Target, the putative bacterial HTH-type transcriptional regulator YbaQ: MADFNPIHPGEVLLEDFMRPMGLTRYALAKALGVTQVRIGEIVHGKRAISPDTALRLARYFGTSAEFWVNMQAAYELELARSTLGATIADQVSPRAA

Starting binder, a nanobody numbered sequentially along its chain: ELQLVESGGGLVQAGGSLTVSCAASGDIFKIISMGWSRQAPGKERELVAEIRSSGKTFYADTVKGRFTISRDNAKNTLYLQMNSLKPEDTAMYYCAARAPTEYGLVPHWGQGTQVTVSG

A model of the two together, with the target as the first chain:
């Protein structure tokens, strides 16, 4: 299966939830009970969606928390493959029989 | 259920142009990104181009400047305009869309459309 480019889940939050609904960072932060700084950093790709934030987003938007957590994990893994993959392959050999 | 149907493939001479299309139907509100991948005989499938719901685009280095991805949201149709085609562009071209599930963003694939560049 061909790999798409990684999407930071903050981009999904901004472009596919907040913008279509007319939600500002202020309004979302207030609704979630978190700081505007946290929301701002998430939507700019500077902060990961933690399990705490994922649970709040899931309750507010009606998604699963797993949707947010799994997007974050996939983003981090794919980024690590592209930046560290060759180094790790050089440093670590598969366990042989 | 999300369904993707490609069309527009065919035979074209080197240096020519071709547009392939992908019609999306079903559960289309959930699409986060769409793209084109291709697979040549004996090679692994590779991402050619992607467009996000924001309009942000990405291209493989091998096609930059020659291919243009676009999306008509009113028609739910994805396009790939391929210019200055080369024999190495010959492949089955697959439309893909990513939509949220409880397990994350899961790609959906079309059946593919064959593009053959001769000369």
């Amino acid at each position: 299966m061909a790999d798409f480019n990684p999407i930071h889940p903050g981009e999904v939050l901004l472009e596919d939830f907040m913008r279509p609904m007319g939600l500002t960072r202020y309004a979302l932060a207030k609704a979630l009970g978190v700081t505007q700084v946290r929301i701002g950093e998430i939507v700019h790709g500077k902060r990961a969606i933690s399990p705490d934030t994922a649970l709040r987003l899931a309750r507010y938007f009606g998604t699963s928390a797993e949707f947010w957590v799994n997007m974050q994990a996939a983003y981090e893994l794919e980024l690590a493959r592209s930046t560290l993959g060759a180094t790790i392959a050089d440093q670590v050999s598969p366990r042989a029989a | 259920e999300l369904q993707l149907v490609e069309s527009g493939g065919g035979l074209v001479q080197a240096g020519g142009s071709l547009t392939v299309s992908c019609a999306a139907s079903g559960d289309i509100f959930k699409i986060i990104s769409m793209g084109w991948s291709r697979q040549a005989p004996g090679k692994e499938r590779e991402l050619v181009a992607e467009i996000r719901s924001s309009g942000k685009t990405f291209y493989a280095d091998t096609v930059k400047g020659r291919f243009t991805i676009s999306r008509d949201n009113a028609k739910n149709t994805l396009y790939l305009q391929m210019n200055s085609l080369k024999p190495e562009d010959t492949a089955m071209y697959y439309c893909a869309a990513r939509a949220p599930t409880e397990y994350g963003l899961v790609p959906h694939w079309g059946q593919g459309t064959q593009v053959t560049v001769s000369g």

The site includes the target's N-terminal loop, M1 to I7, a helical stretch from E11 to F17, and a mostly helical patch from S64 to M71. All structures and outcomes here come from computational prediction, so real binding may differ. Each trial makes swaps in the best binder so far, called the baseline.

## Trial 1: I32H + P100M

What does I32H + P100M do, given that I32 rests on target V12 and D16, and P100 on target F67? The variant ties with the baseline in silico and is set aside. H32 hydrogen-bonds to target D16 but leaves V12, while M100 reaches target D16, F17 and F67. The swaps may be neutral or may cancel out.

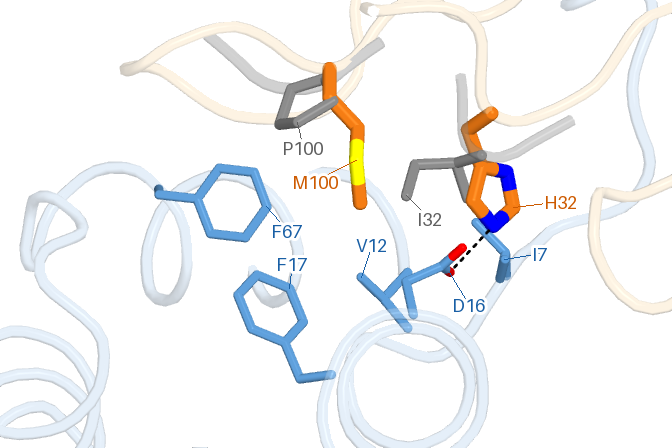
I32H + P100M near target V12, D16, F17 and F67, with old side chains gray, new ones orange and target residues blue. Throughout, dashed lines are the polar contacts of just the one model drawn; the text goes by what most predictions agree on, which may be fewer bonds.

## Trial 2: E50W + E102K

Binder E50 lies against target F4 and hydrogen-bonds to the N5 backbone, while binder E102 bonds through its backbone to target N70. How does E50W + E102K fare? It comes out behind in the prediction. W50 touches target F4 and N5 without the bond, and K102 only grazes the target. Binder R52 also loses both bonds to the target backbone, so a disturbed polar network is a plausible cause.

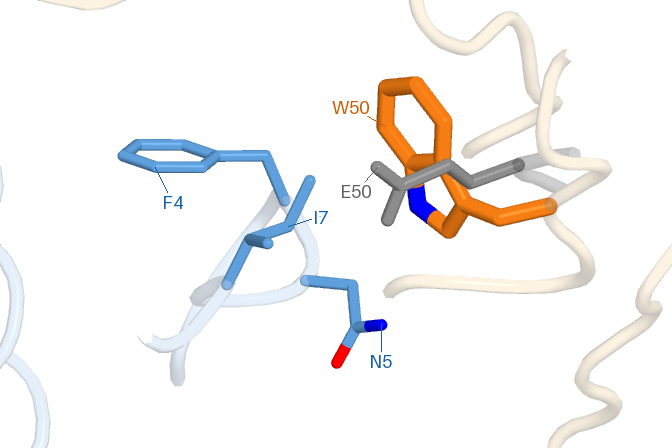
E50W beside target F4, N5 and I7.

## Trial 3: S53H

In CDR2, S53 hydrogen-bonds to target D16. What follows from S53H? The variant is a poorer predicted binder. H53 touches D16 without bonding, and binder E50 and R52 lose their bonds to the target N5 backbone. The larger ring probably shifts CDR2.

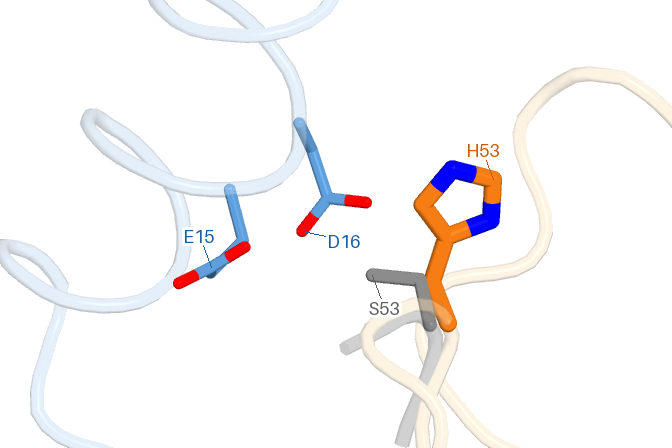
S53H beside target E15 and D16.

## Trial 4: E50Y + G104V

Binder E50 meets target F4 and N5, and binder G104 skims target N70 and M71. What happens with E50Y + G104V? It underperforms badly in silico. No reliable pose emerges, so contacts cannot explain the result. Either added bulk could be responsible.

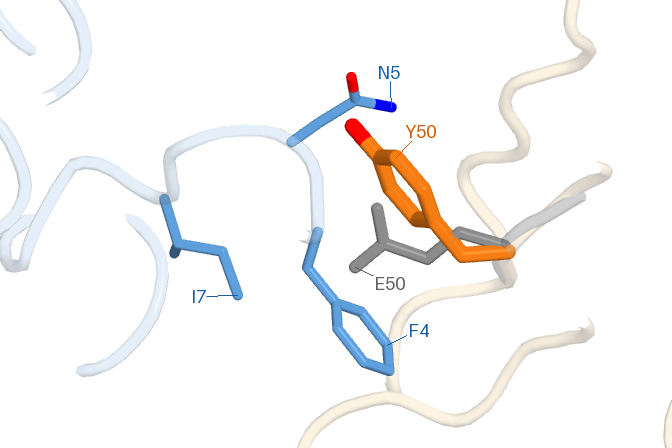
E50Y, laid onto the baseline's pose, near target F4, N5 and I7.

## Trial 5: P107E

In CDR3, P107 only brushes target M1 and F4. Does P107E change anything? It outperforms the baseline in silico and is carried forward. E107 settles against both residues, and binder S33 also meets target F4. A longer, more flexible residue may fit the target's N-terminus more closely.

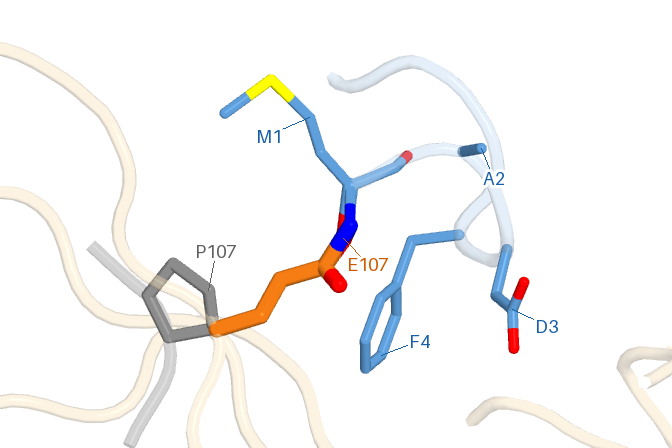
P107E beside target M1 through F4.

## Trial 6: L105I

What comes of L105I, where the leucine leans on target M71? The prediction is about level, and L105 stays. I105 keeps M71 and adds target A74, suggesting that either hydrophobic shape serves here. Extra contacts need not mean a better design.

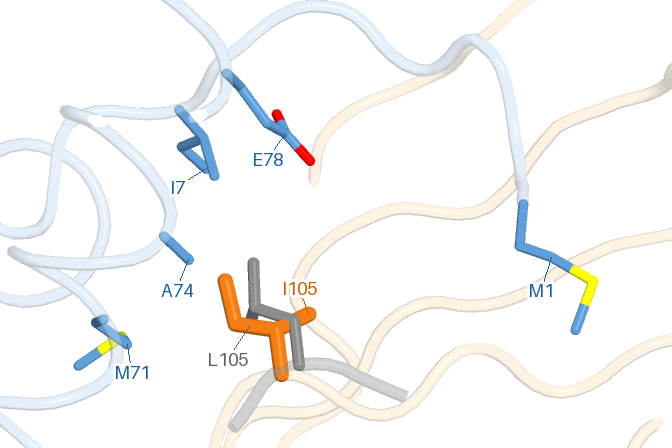
L105I near target I7, M71 and A74.

## Trial 7: E50L

In the current baseline, E50 has a further hydrogen bond to target N5, alongside its backbone bond and F4 contact. How does E50L compare? It is a far poorer predicted binder, with no dependable placement on the target. Leucine is close to glutamate in size, so the loss of side-chain hydrogen bonding is a likely reason.

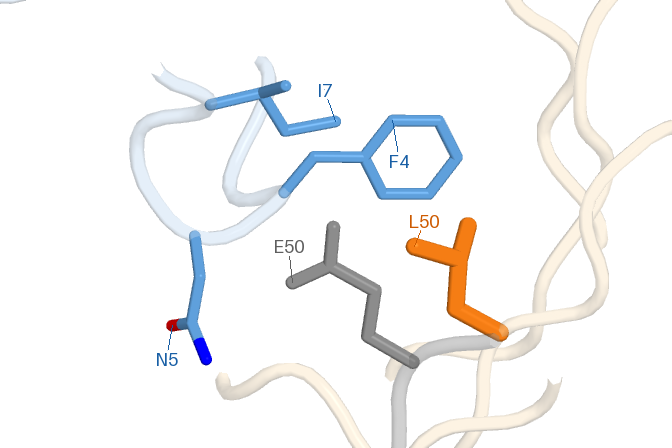
E50L with target F4, N5 and I7.

## Trial 8: I32R + P100Y

Binder I32 now touches target I7, V12 and D16, and binder P100 sits on target F67. Where does I32R + P100Y land? Far behind in the prediction. R32 forms salt bridges with target E11, E15 and D16, and Y100 contacts target V12 and F67 and bonds to D16. However, binder S53 loses its D16 bond, and binder R52 and S33 leave target I7 and F4, respectively. The large newcomers may displace more useful interactions.

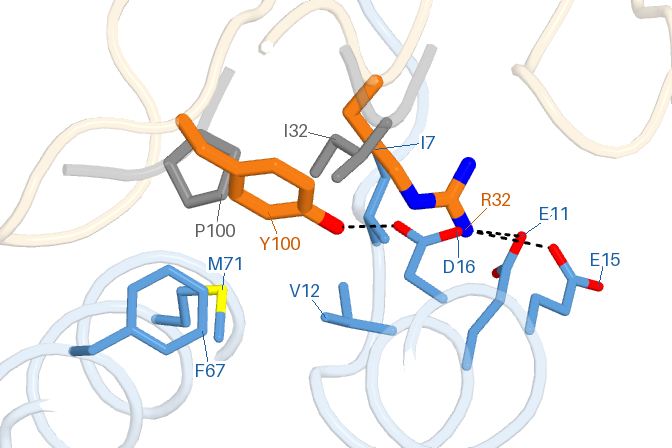
I32R + P100Y among target E11, V12, E15, D16 and F67.

## Trial 9: P100V + E107F

With P100 on target F67 and E107 on target M1 and F4, what does P100V + E107F bring? Predicted binding hardly changes, and the baseline stands. V100 keeps F67, while F107 keeps F4 but not M1. Charge at binder position 107 may be dispensable, though the paired swap leaves that uncertain.

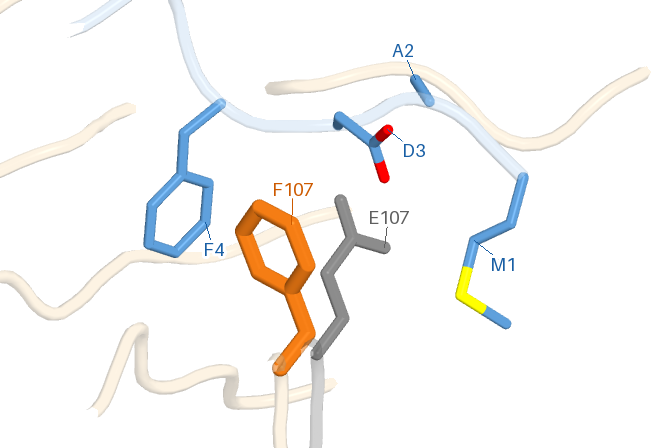
E107F beside target M1 through F4.

## Trial 10: P100M

How does P100M fare alone, replacing the proline against target F67? It comes out ahead in the prediction and joins the baseline. M100 spans target F17 and F67, and its flexible, nonpolar chain probably suits those aromatic rings. I32H may have masked this benefit in trial 1, although that variant also lacked P107E.

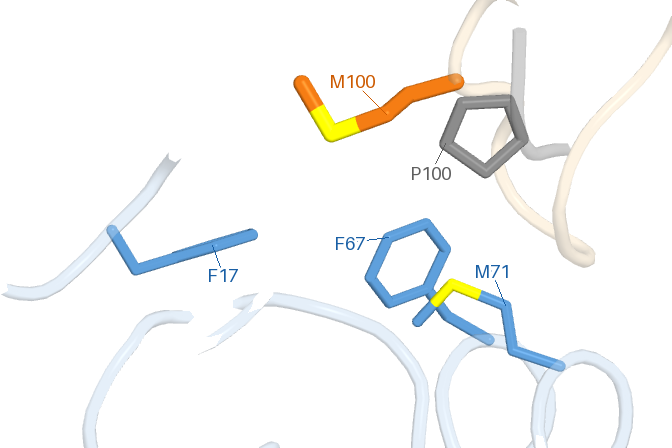
P100M near target F17, F67 and M71.

## Trial 11: E50V

What is the effect of E50V on a position that touches target F4 and bonds to N5? The variant underperforms in silico. V50 makes only glancing contact with target D3 and F4. Binder S37 and R45 lose polar links to target D3, and binder R52 its bond to target P6. Valine seems too short and nonpolar to secure this loop.

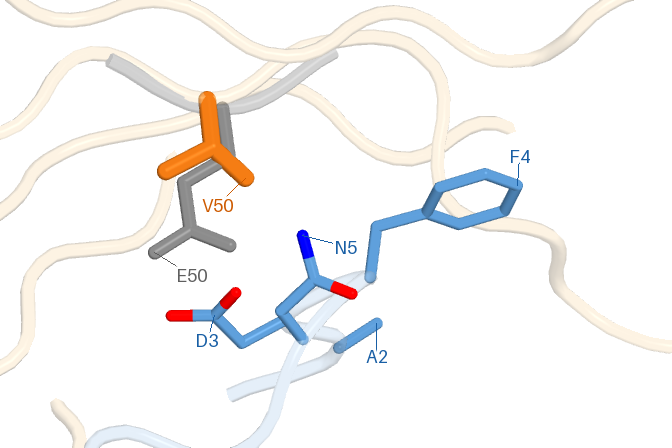
E50V near target D3, F4 and N5.

## Trial 12: R52I

Binder R52 bonds to the backbone of target N5 and P6, lies along I7 and E11, and forms a salt bridge with E11. What does R52I yield? A much poorer predicted binder. I52 retains only a faint touch on target E11. It lacks arginine's reach, charge and hydrogen-bond donors, which likely explains the drop.

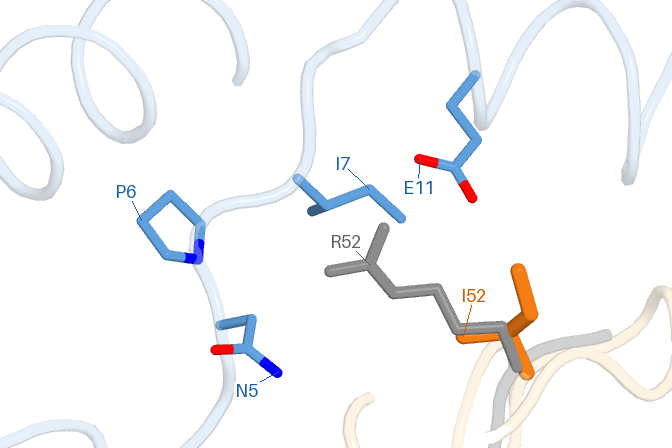
R52I with target N5, P6, I7 and E11.

## Trial 13: E50P

What if E50P puts proline where glutamate engages target F4 and N5? The design falls far behind in the prediction. P50 has no lasting target contact, and binder R52 and S37 lose bonds to target N5 and D3, respectively. Proline cannot supply glutamate's bonds and may also distort the binder's strand.

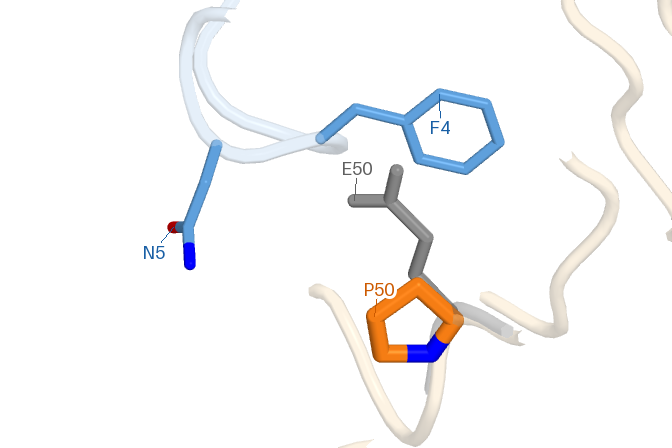
E50P beside target F4 and N5.

## Trial 14: E50Q

E50Q keeps the shape of the side chain facing target F4 and N5 but removes its charge. Does that matter? The variant underperforms the baseline in silico. Q50 preserves the F4 contact and the N5 backbone bond, but not the other N5 bond. Binder R98 loses its own N5 bond, and binder R45 its salt bridge with target D3. The network appears to favor a carboxylate.

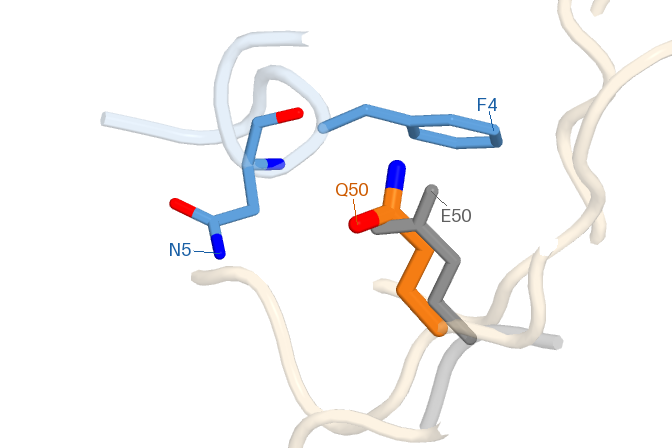
E50Q beside target F4 and N5.

## Trial 15: M100D

Binder M100 lies against target F17 and F67. How does M100D do? It is a far poorer predicted binder. D100 keeps only F67. A short, charged side chain is probably costly to bury against aromatic rings, especially near the target's acidic D16.

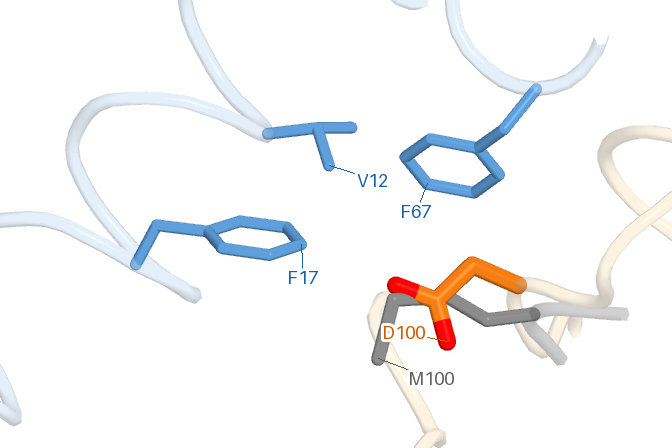
M100D near target V12, F17 and F67.

## Trial 16: I32V + T101G

Binder I32 contacts target I7 and D16, while binder T101 just grazes target F67. What results from I32V + T101G? The pair outperforms the baseline in silico and is kept. V32 retains only D16, and G101 still grazes F67. These contacts do not explain the gain, and neither swap can be credited alone.

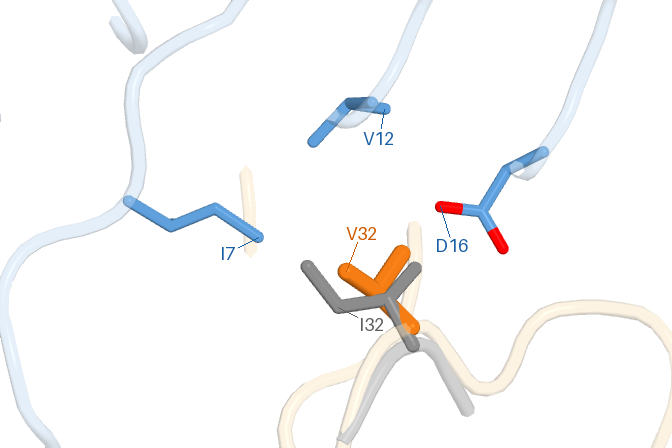
I32V near target I7, V12 and D16.

## The design and its lessons

The best design of the series carries I32V + P100M + T101G + P107E. It is a far better predicted binder than the start, with a confidently modelled interface.

Its sequence: ELQLVESGGGLVQAGGSLTVSCAASGDIFKIVSMGWSRQAPGKERELVAEIRSSGKTFYADTVKGRFTISRDNAKNTLYLQMNSLKPEDTAMYYCAARAMGEYGLVEHWGQGTQVTVSG

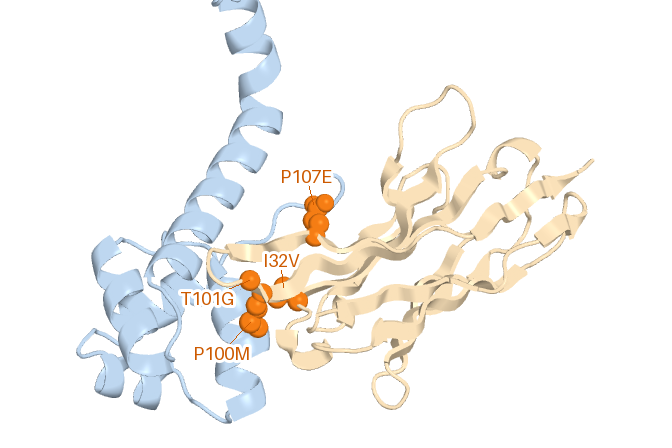
The whole final complex, with the target pale blue, the binder pale orange and side chains that differ from the start as orange spheres.

The predictions favor a binder that holds the target's N-terminal loop with hydrogen bonds from E50, R52 and R98, while surrounding target F4 with L47, A96 and E107. Glutamate beats every alternative tried at binder position 50, even glutamine. Along the adjoining target helix, binder R52 pairs with E11 and the small, polar S53 bonds to D16.

The target's hydrophobic patch is best served by methionine at binder position 100, facing F17 and F67, and by leucine or isoleucine at 105, facing M71. Valine at 32 and glycine at 101 are favored as a pair. The predictions argue against replacing binder E50 or R52, putting histidine at 53 or aspartate at 100, and combining arginine at 32 with tyrosine at 100, however attractive the added salt bridges look.